The target is a Holliday junction resolvase, an enzyme that cuts four-way DNA junctions. The site is a largely hydrophobic patch of strands, bordered by loops that include a lysine-rich stretch.

Target sequence: MSSRKGYRSELEAVHEYEKRGWTVYKPQKTSKFGTQDIFGMFDLIALSPDGSEIHFVQVKSNSTHGFLKKLKDWREKHKVKKVEWRLMVRLDARKHETKWRIYR

The binder is a nanobody, numbered sequentially along its chain rather than by an antibody scheme.

Starting design: EVQLVESGGGLVQAGGSLRLSCVASGITSPLFAMAWYRQPPGNERDWVATILLDIPFYADSVKGRFTVSRDNAKNTLYLQMNSLEPEDTATYYCWDVLQDIWGQGTLVTVSS

The two are predicted to dock like this:
């Protein structure tokens, strides 16, 4: 479930994919408590420009918020060729040189 | 073993419509992901559309003109092609993304 800050980080992640030519699906907000997650786990799906790679992405701000354990457990159960299950953490630009930390 | 067979290609006039079918034999996965690609004469194979979990994705060149869909009961992937242009002339292939299996292709020729 995203907050206003989390929603902005999600839109920034969408932009990062789109500027590299990827096509992104992000579910519409359907409740007052946030956007409905994909599989209860991911905020967006990104498809590579040539259609050959699929990323399922959870977006977090500042930290992993405990998602890494969930992601590890998910990946153990869902090993799928051509699919990457990914966490992207938006970092504070005042504290870090990189804008994103990516766990895959 | 999964096999994919495309059909529905042919000669059609510009502005016309055509529906391609891709019949899959075998068991589809919970993350059903099927795609259409096309290879114009003398050119590389280009992505056209993908359907994943009933979510359609389209290349910019076909958006608004083509519709990808599937019928799970028939294990069939469809590509509805409207407002066809000569530049749509190609051999169209279906691809099972997760299993990395291609069909044989079906030729679409769009005449002016």

All structures and binding outcomes here are predicted, not measured. Each round makes one change to the working design, the best binder so far, and is compared with it.

Q: Asp100, in CDR3, forms a salt bridge with target Lys81 and rests against Lys82. Does changing Asp100 to Asn weaken or strengthen the predicted grip?

A: It weakens it greatly, and the change is dropped. No reliable binding pose emerges. Asn has a similar shape but no charge, suggesting that negative charge matters beside these lysines.

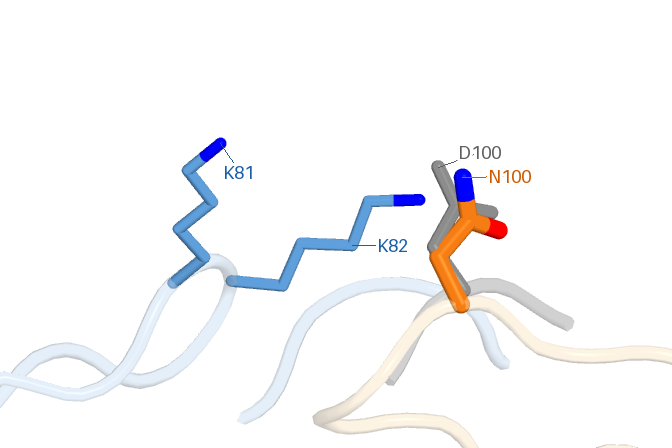
Asp100 to Asn near target Lys81 and Lys82, with the old side chain gray, the new one orange and target residues blue. Each close-up shows one of several predicted models, with close polar atoms joined by dashes; the text counts only contacts that most of the models share.

Q: Leu98, in CDR3, lies against target Val80. Does changing Leu98 to Tyr outperform the working design?

A: Yes, predicted binding improves, and Tyr98 is kept. It still touches Val80, while binder Thr50 loses contact with target Leu47. These contacts do not explain the gain.

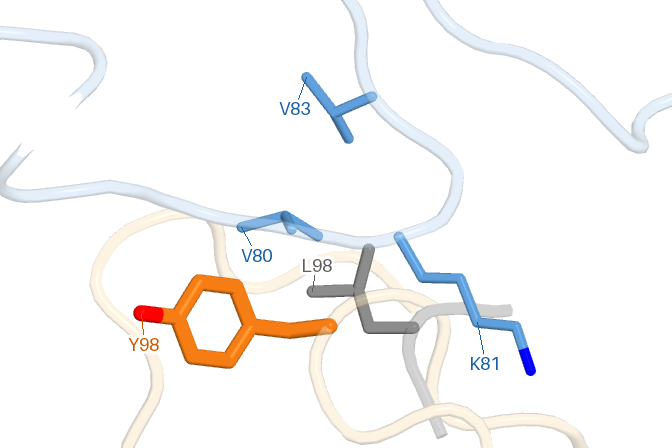
Leu98 to Tyr, with target Val80, Lys81 and Val83.

Q: Leu52, in CDR2, meets target Ile45, Ile54 and Phe56. Is changing Leu52 to Val enhancing, neutral or detrimental?

A: Enhancing, by prediction, so Val52 stays. It keeps Ile45 and Phe56 but releases Ile54, and binder Thr50 regains target Leu47. The shorter, beta-branched side chain may seat better on this hydrophobic patch.

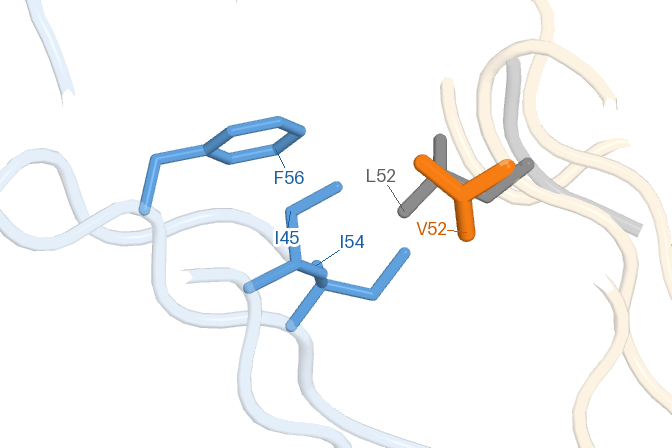
Leu52 to Val, with target Ile45, Ile54 and Phe56.

Q: Phe57, in CDR2, covers target Thr23, Tyr25, Ile45 and Leu47. Does changing Phe57 to Ile hurt or help?

A: It hurts predicted binding badly, so Phe57 remains. Ile reaches only Leu47, probably because it lacks the ring's broad face.

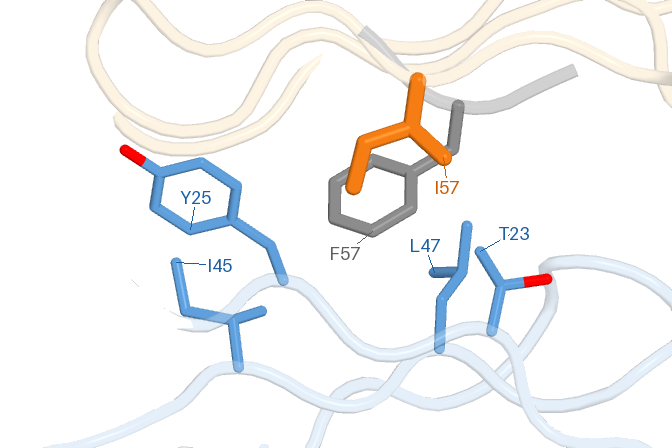
Phe57 to Ile, with target Thr23, Tyr25, Ile45 and Leu47.

Q: Tyr98 contacts target Val80. Is changing Tyr98 to Ala positive, negative or null for affinity?

A: Positive in the prediction, and Ala98 joins the working design. It keeps Val80 and adds a backbone-to-backbone hydrogen bond with target Lys81. In CDR1, binder Phe32 gains target Phe39, Phe56 and Val83, while binder Leu31 leaves target Phe39 and Trp85. Removing the ring may let both binder loops settle differently.

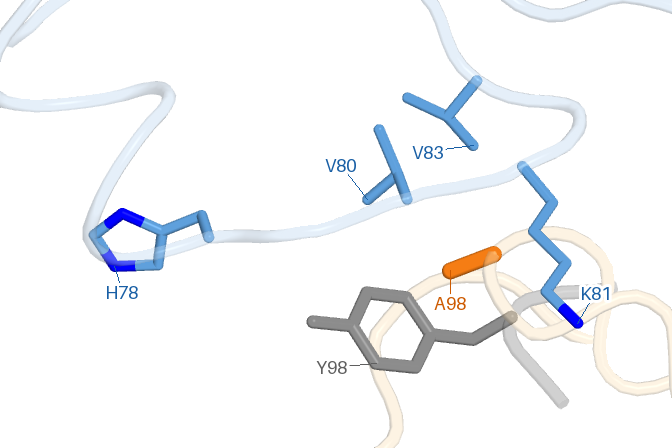
Tyr98 to Ala, with target His78, Val80, Lys81 and Val83.

Q: Trp95, in CDR3, leans on target Ser52 and Lys82. Which way does binding move on changing Trp95 to Gln?

A: Predicted binding stays about flat, and Trp95 is retained. Gln only grazes Lys82. Binder Tyr37 loses hydrogen bonds to the backbone of target Asp50 and Ser52, and binder Ala98 leaves target Val80. Why these losses cost so little is unclear.

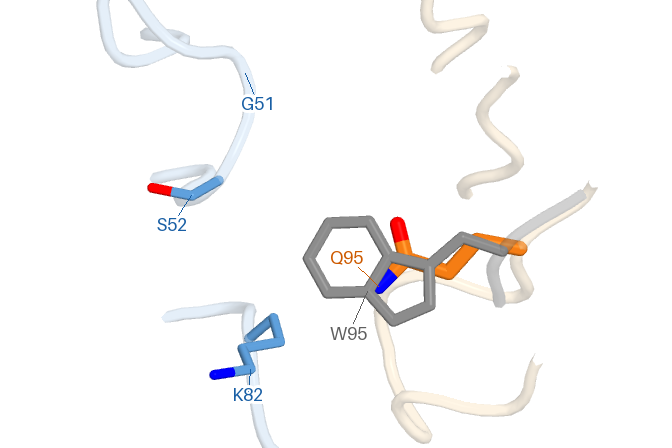
Trp95 to Gln, with target Gly51, Ser52 and Lys82.

Q: Phe57 now spans target Thr23, Tyr25 and Leu47. Does changing Phe57 to Asp weaken or strengthen the grip?

A: It sharply weakens the predicted grip and is rejected. The binder finds no convincing placement, plausibly because burying a charge against this mostly nonpolar surface is costly.

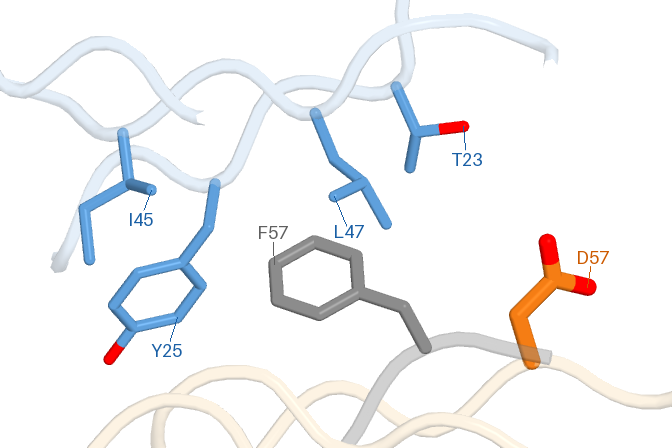
Phe57 to Asp, with target Thr23, Tyr25, Ile45 and Leu47.

Q: Val52 touches target Ile45 and Phe56. Does changing Val52 to Ile outperform the working design?

A: No, predicted binding is on par, and Val52 stays. Ile adds target Ile54 without clear benefit. Leu also reached Ile54, so beta-branching may matter more than that contact.

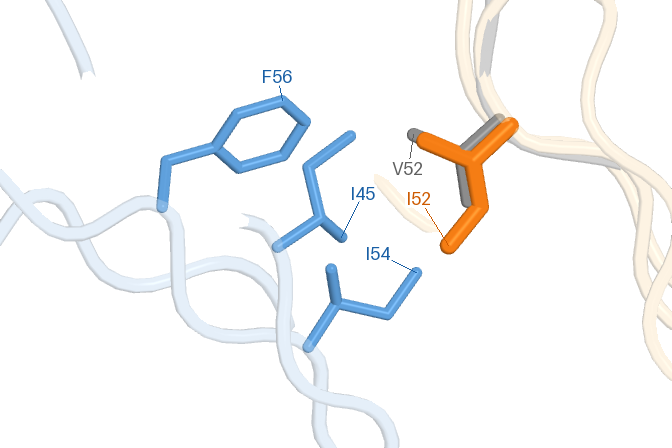
Val52 to Ile, with target Ile45, Ile54 and Phe56.

Q: Thr50, in CDR2, sits against target Leu47. Is changing Thr50 to Val enhancing, neutral or detrimental?

A: Detrimental to predicted affinity, so Thr50 stays. Val still touches Leu47, so the contacts offer no explanation. Thr's hydroxyl may suit a spot so near the target's polar loop.

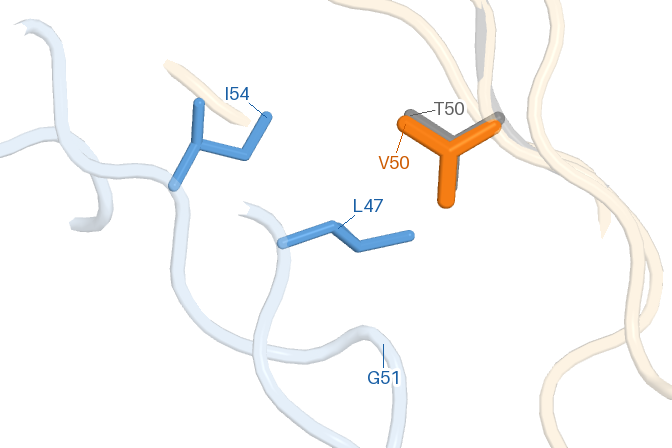
Thr50 to Val, with target Leu47, Gly51 and Ile54.

Q: Val52 nestles against target Ile45 and Phe56. Does changing Val52 to Tyr hurt or help?

A: It hurts modelled binding severely and is discarded. No dependable pose is found; the ring is probably too large for a space that suits Val or Ile.

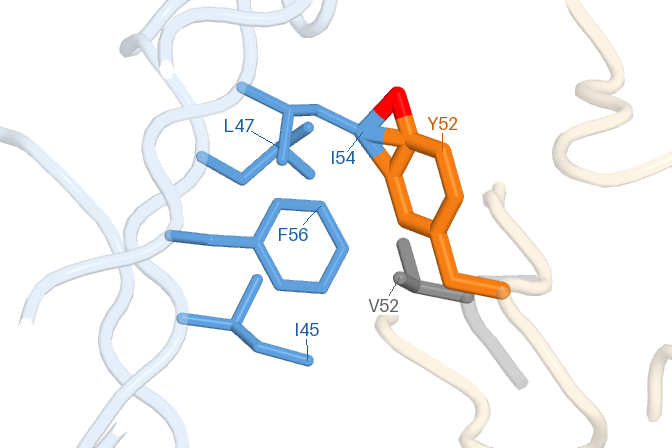
Val52 to Tyr, with target Ile45, Leu47, Ile54 and Phe56.

Q: Phe57 rests on target Thr23, Tyr25 and Leu47. Is changing Phe57 to Leu positive, negative or null?

A: Negative for predicted affinity, though less so than Ile or Asp, and Phe57 stays. Leu holds only Leu47, and binder Ala98 loses target Val80. Hydrophobicity alone seems insufficient here.

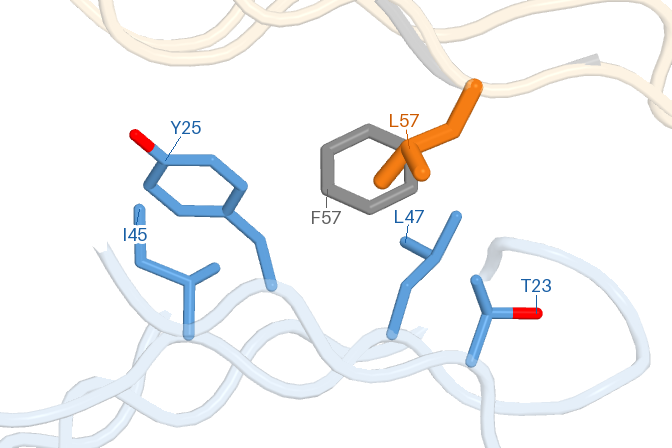
Phe57 to Leu, with target Thr23, Tyr25, Ile45 and Leu47.

Q: Ala98 touches target Val80 and shares a backbone hydrogen bond with Lys81. Which way does binding move on changing Ala98 to Met?

A: Downward in the prediction, so Ala98 remains. Met keeps Val80 but loses the hydrogen bond. Binder Phe57 gains target Ile45, but binder Phe32 leaves target Phe56, Val83 and Trp85. The longer side chain may disturb the fit that Ala allows.

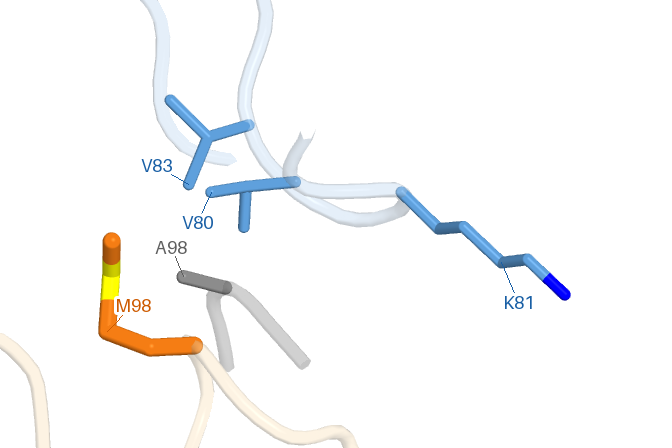
Ala98 to Met, with target Val80, Lys81 and Val83.

Q: Phe57 lies across target Thr23, Tyr25 and Leu47. Does changing Phe57 to Thr weaken or strengthen the grip?

A: The computed grip is much weaker, and the change is dropped. Thr touches Thr23 and Leu47 but misses Tyr25. No replacement tried retains that aromatic contact, which hints at its importance.

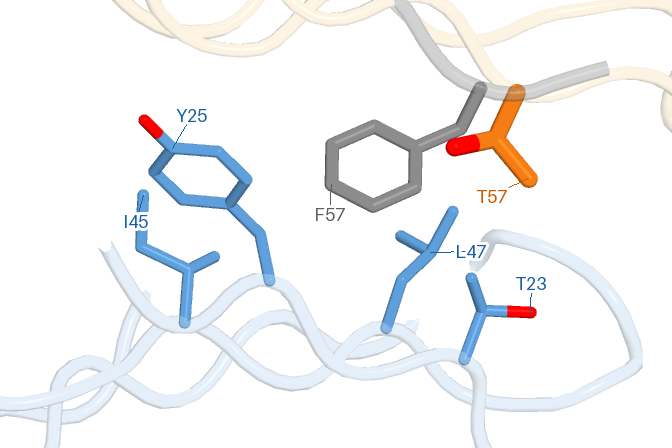
Phe57 to Thr, with target Thr23, Tyr25, Ile45 and Leu47.

Q: Gln99, in CDR3, hydrogen-bonds to the backbone of target Lys79. Does changing Gln99 to Glu outperform the working design?

A: No, expected binding is about level, and Gln99 stays. Glu loses that bond and merely brushes target Lys81. Attraction to the nearby lysines may offset the loss.

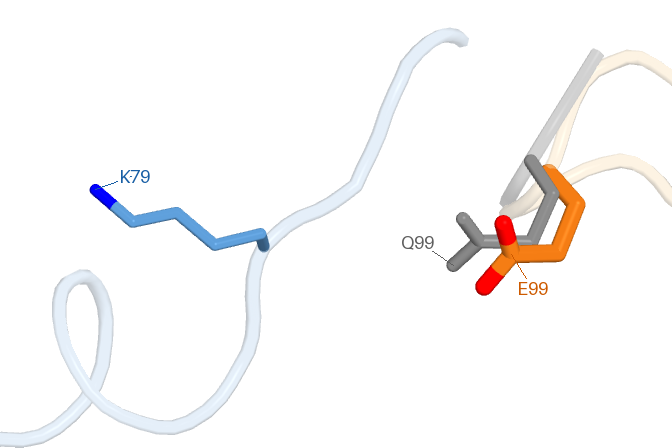
Gln99 to Glu, with target Lys79.

Q: Ala98 meets target Val80 and the backbone of Lys81. Is changing Ala98 to Phe enhancing, neutral or detrimental?

A: Detrimental, by prediction, so Ala98 is retained. Phe touches target Val80 and Val83 but loses the backbone bond. Binder Phe32 leaves target Phe39, Phe56 and Val83, while binder Leu31 gains target Phe39 and His78, and binder Phe57 gains target Ile45. The ring may compete with Phe32 for space at Val83.

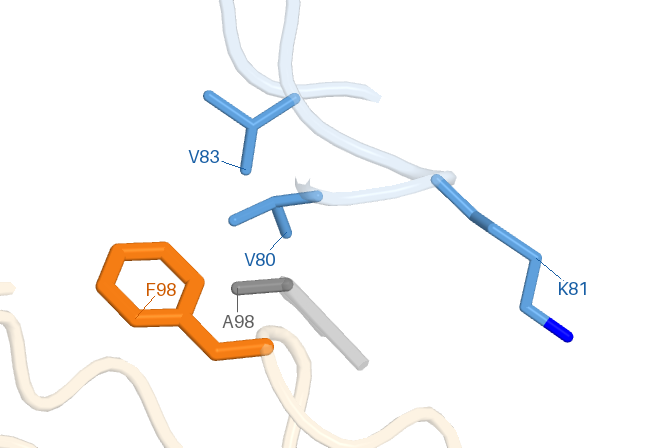
Ala98 to Phe, with target Val80, Lys81 and Val83.

Q: Thr50 contacts target Leu47. Does changing Thr50 to Lys hurt or help?

A: It hurts predicted binding greatly and is rejected. Lys touches target Leu47 and Gly51, hydrogen-bonding to the latter's backbone. However, binder Tyr37 loses its bonds to the backbone of target Asp50 and Ser52, and binder Trp95 leaves Ser52. Since Trp95 to Gln tolerates similar losses, fitting a long, charged side chain here may be the larger problem.

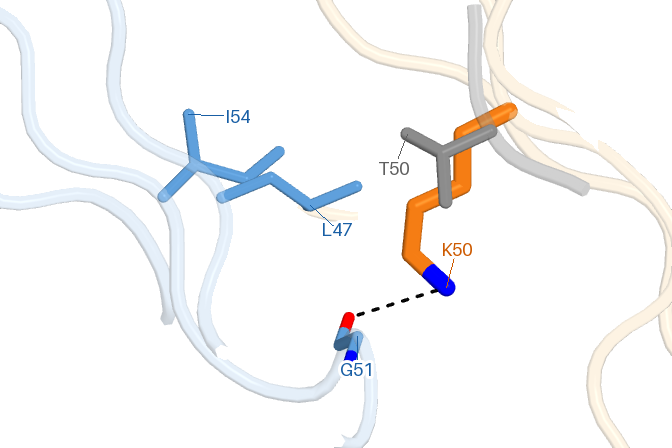
Thr50 to Lys, with target Leu47, Gly51 and Ile54.

Q: Ala33, in CDR1, makes only faint contact with target Ile54. Is changing Ala33 to Ile positive, negative or null?

A: Negative for predicted affinity, so Ala33 stays. Ile reaches target Phe56, but binder Phe32 loses target Phe39, Phe56 and Val83, while binder Leu31 takes up target Phe39, His78 and Trp85. The added bulk appears to displace Phe32.

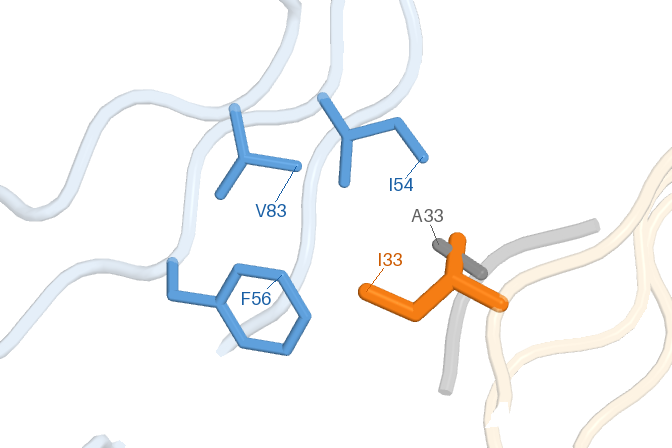
Ala33 to Ile, with target Ile54, Phe56 and Val83.

The best design overall carries Leu52 to Val and Leu98 to Ala, the latter by way of Tyr. It is predicted to bind far better than the start, with a confidently modelled interface.

Final design: EVQLVESGGGLVQAGGSLRLSCVASGITSPLFAMAWYRQPPGNERDWVATIVLDIPFYADSVKGRFTVSRDNAKNTLYLQMNSLEPEDTATYYCWDVAQDIWGQGTLVTVSS

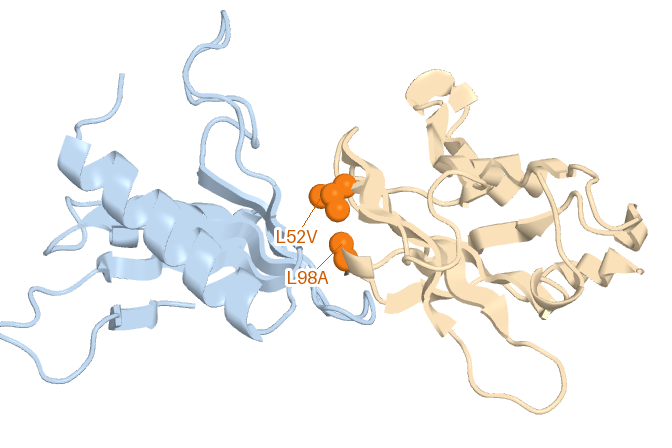
The final complex, with the target pale blue, the binder pale orange and the changed side chains as orange spheres.

Over the target's strands, the predictions favor closely fitted hydrophobic side chains: Phe57 across target Thr23, Tyr25 and Leu47, and beta-branched Val or Ile at binder position 52 against target Ile45 and Phe56. Small Ala33 and Ala98 appear to let binder Phe32 reach target Phe39, Phe56, Val83 and Trp85. Small, polar Thr50 is preferred beside target Leu47.

At the target's loops, the favored design has binder Tyr37 hydrogen-bonding to the backbone from Asp50 to Ser52, and binder Val97 and Ala98 pairing backbones with target Lys82 and Lys81. Acidic Asp100 is worth keeping near those lysines, although the final model lacks its original salt bridge. Binder positions 95 and 99 each tolerate the one alternative tried.

The predictions disfavor removing the ring at binder position 57, adding one at 52, neutralizing 100, placing Val or especially Lys at 50, and enlarging Ala33 or Ala98.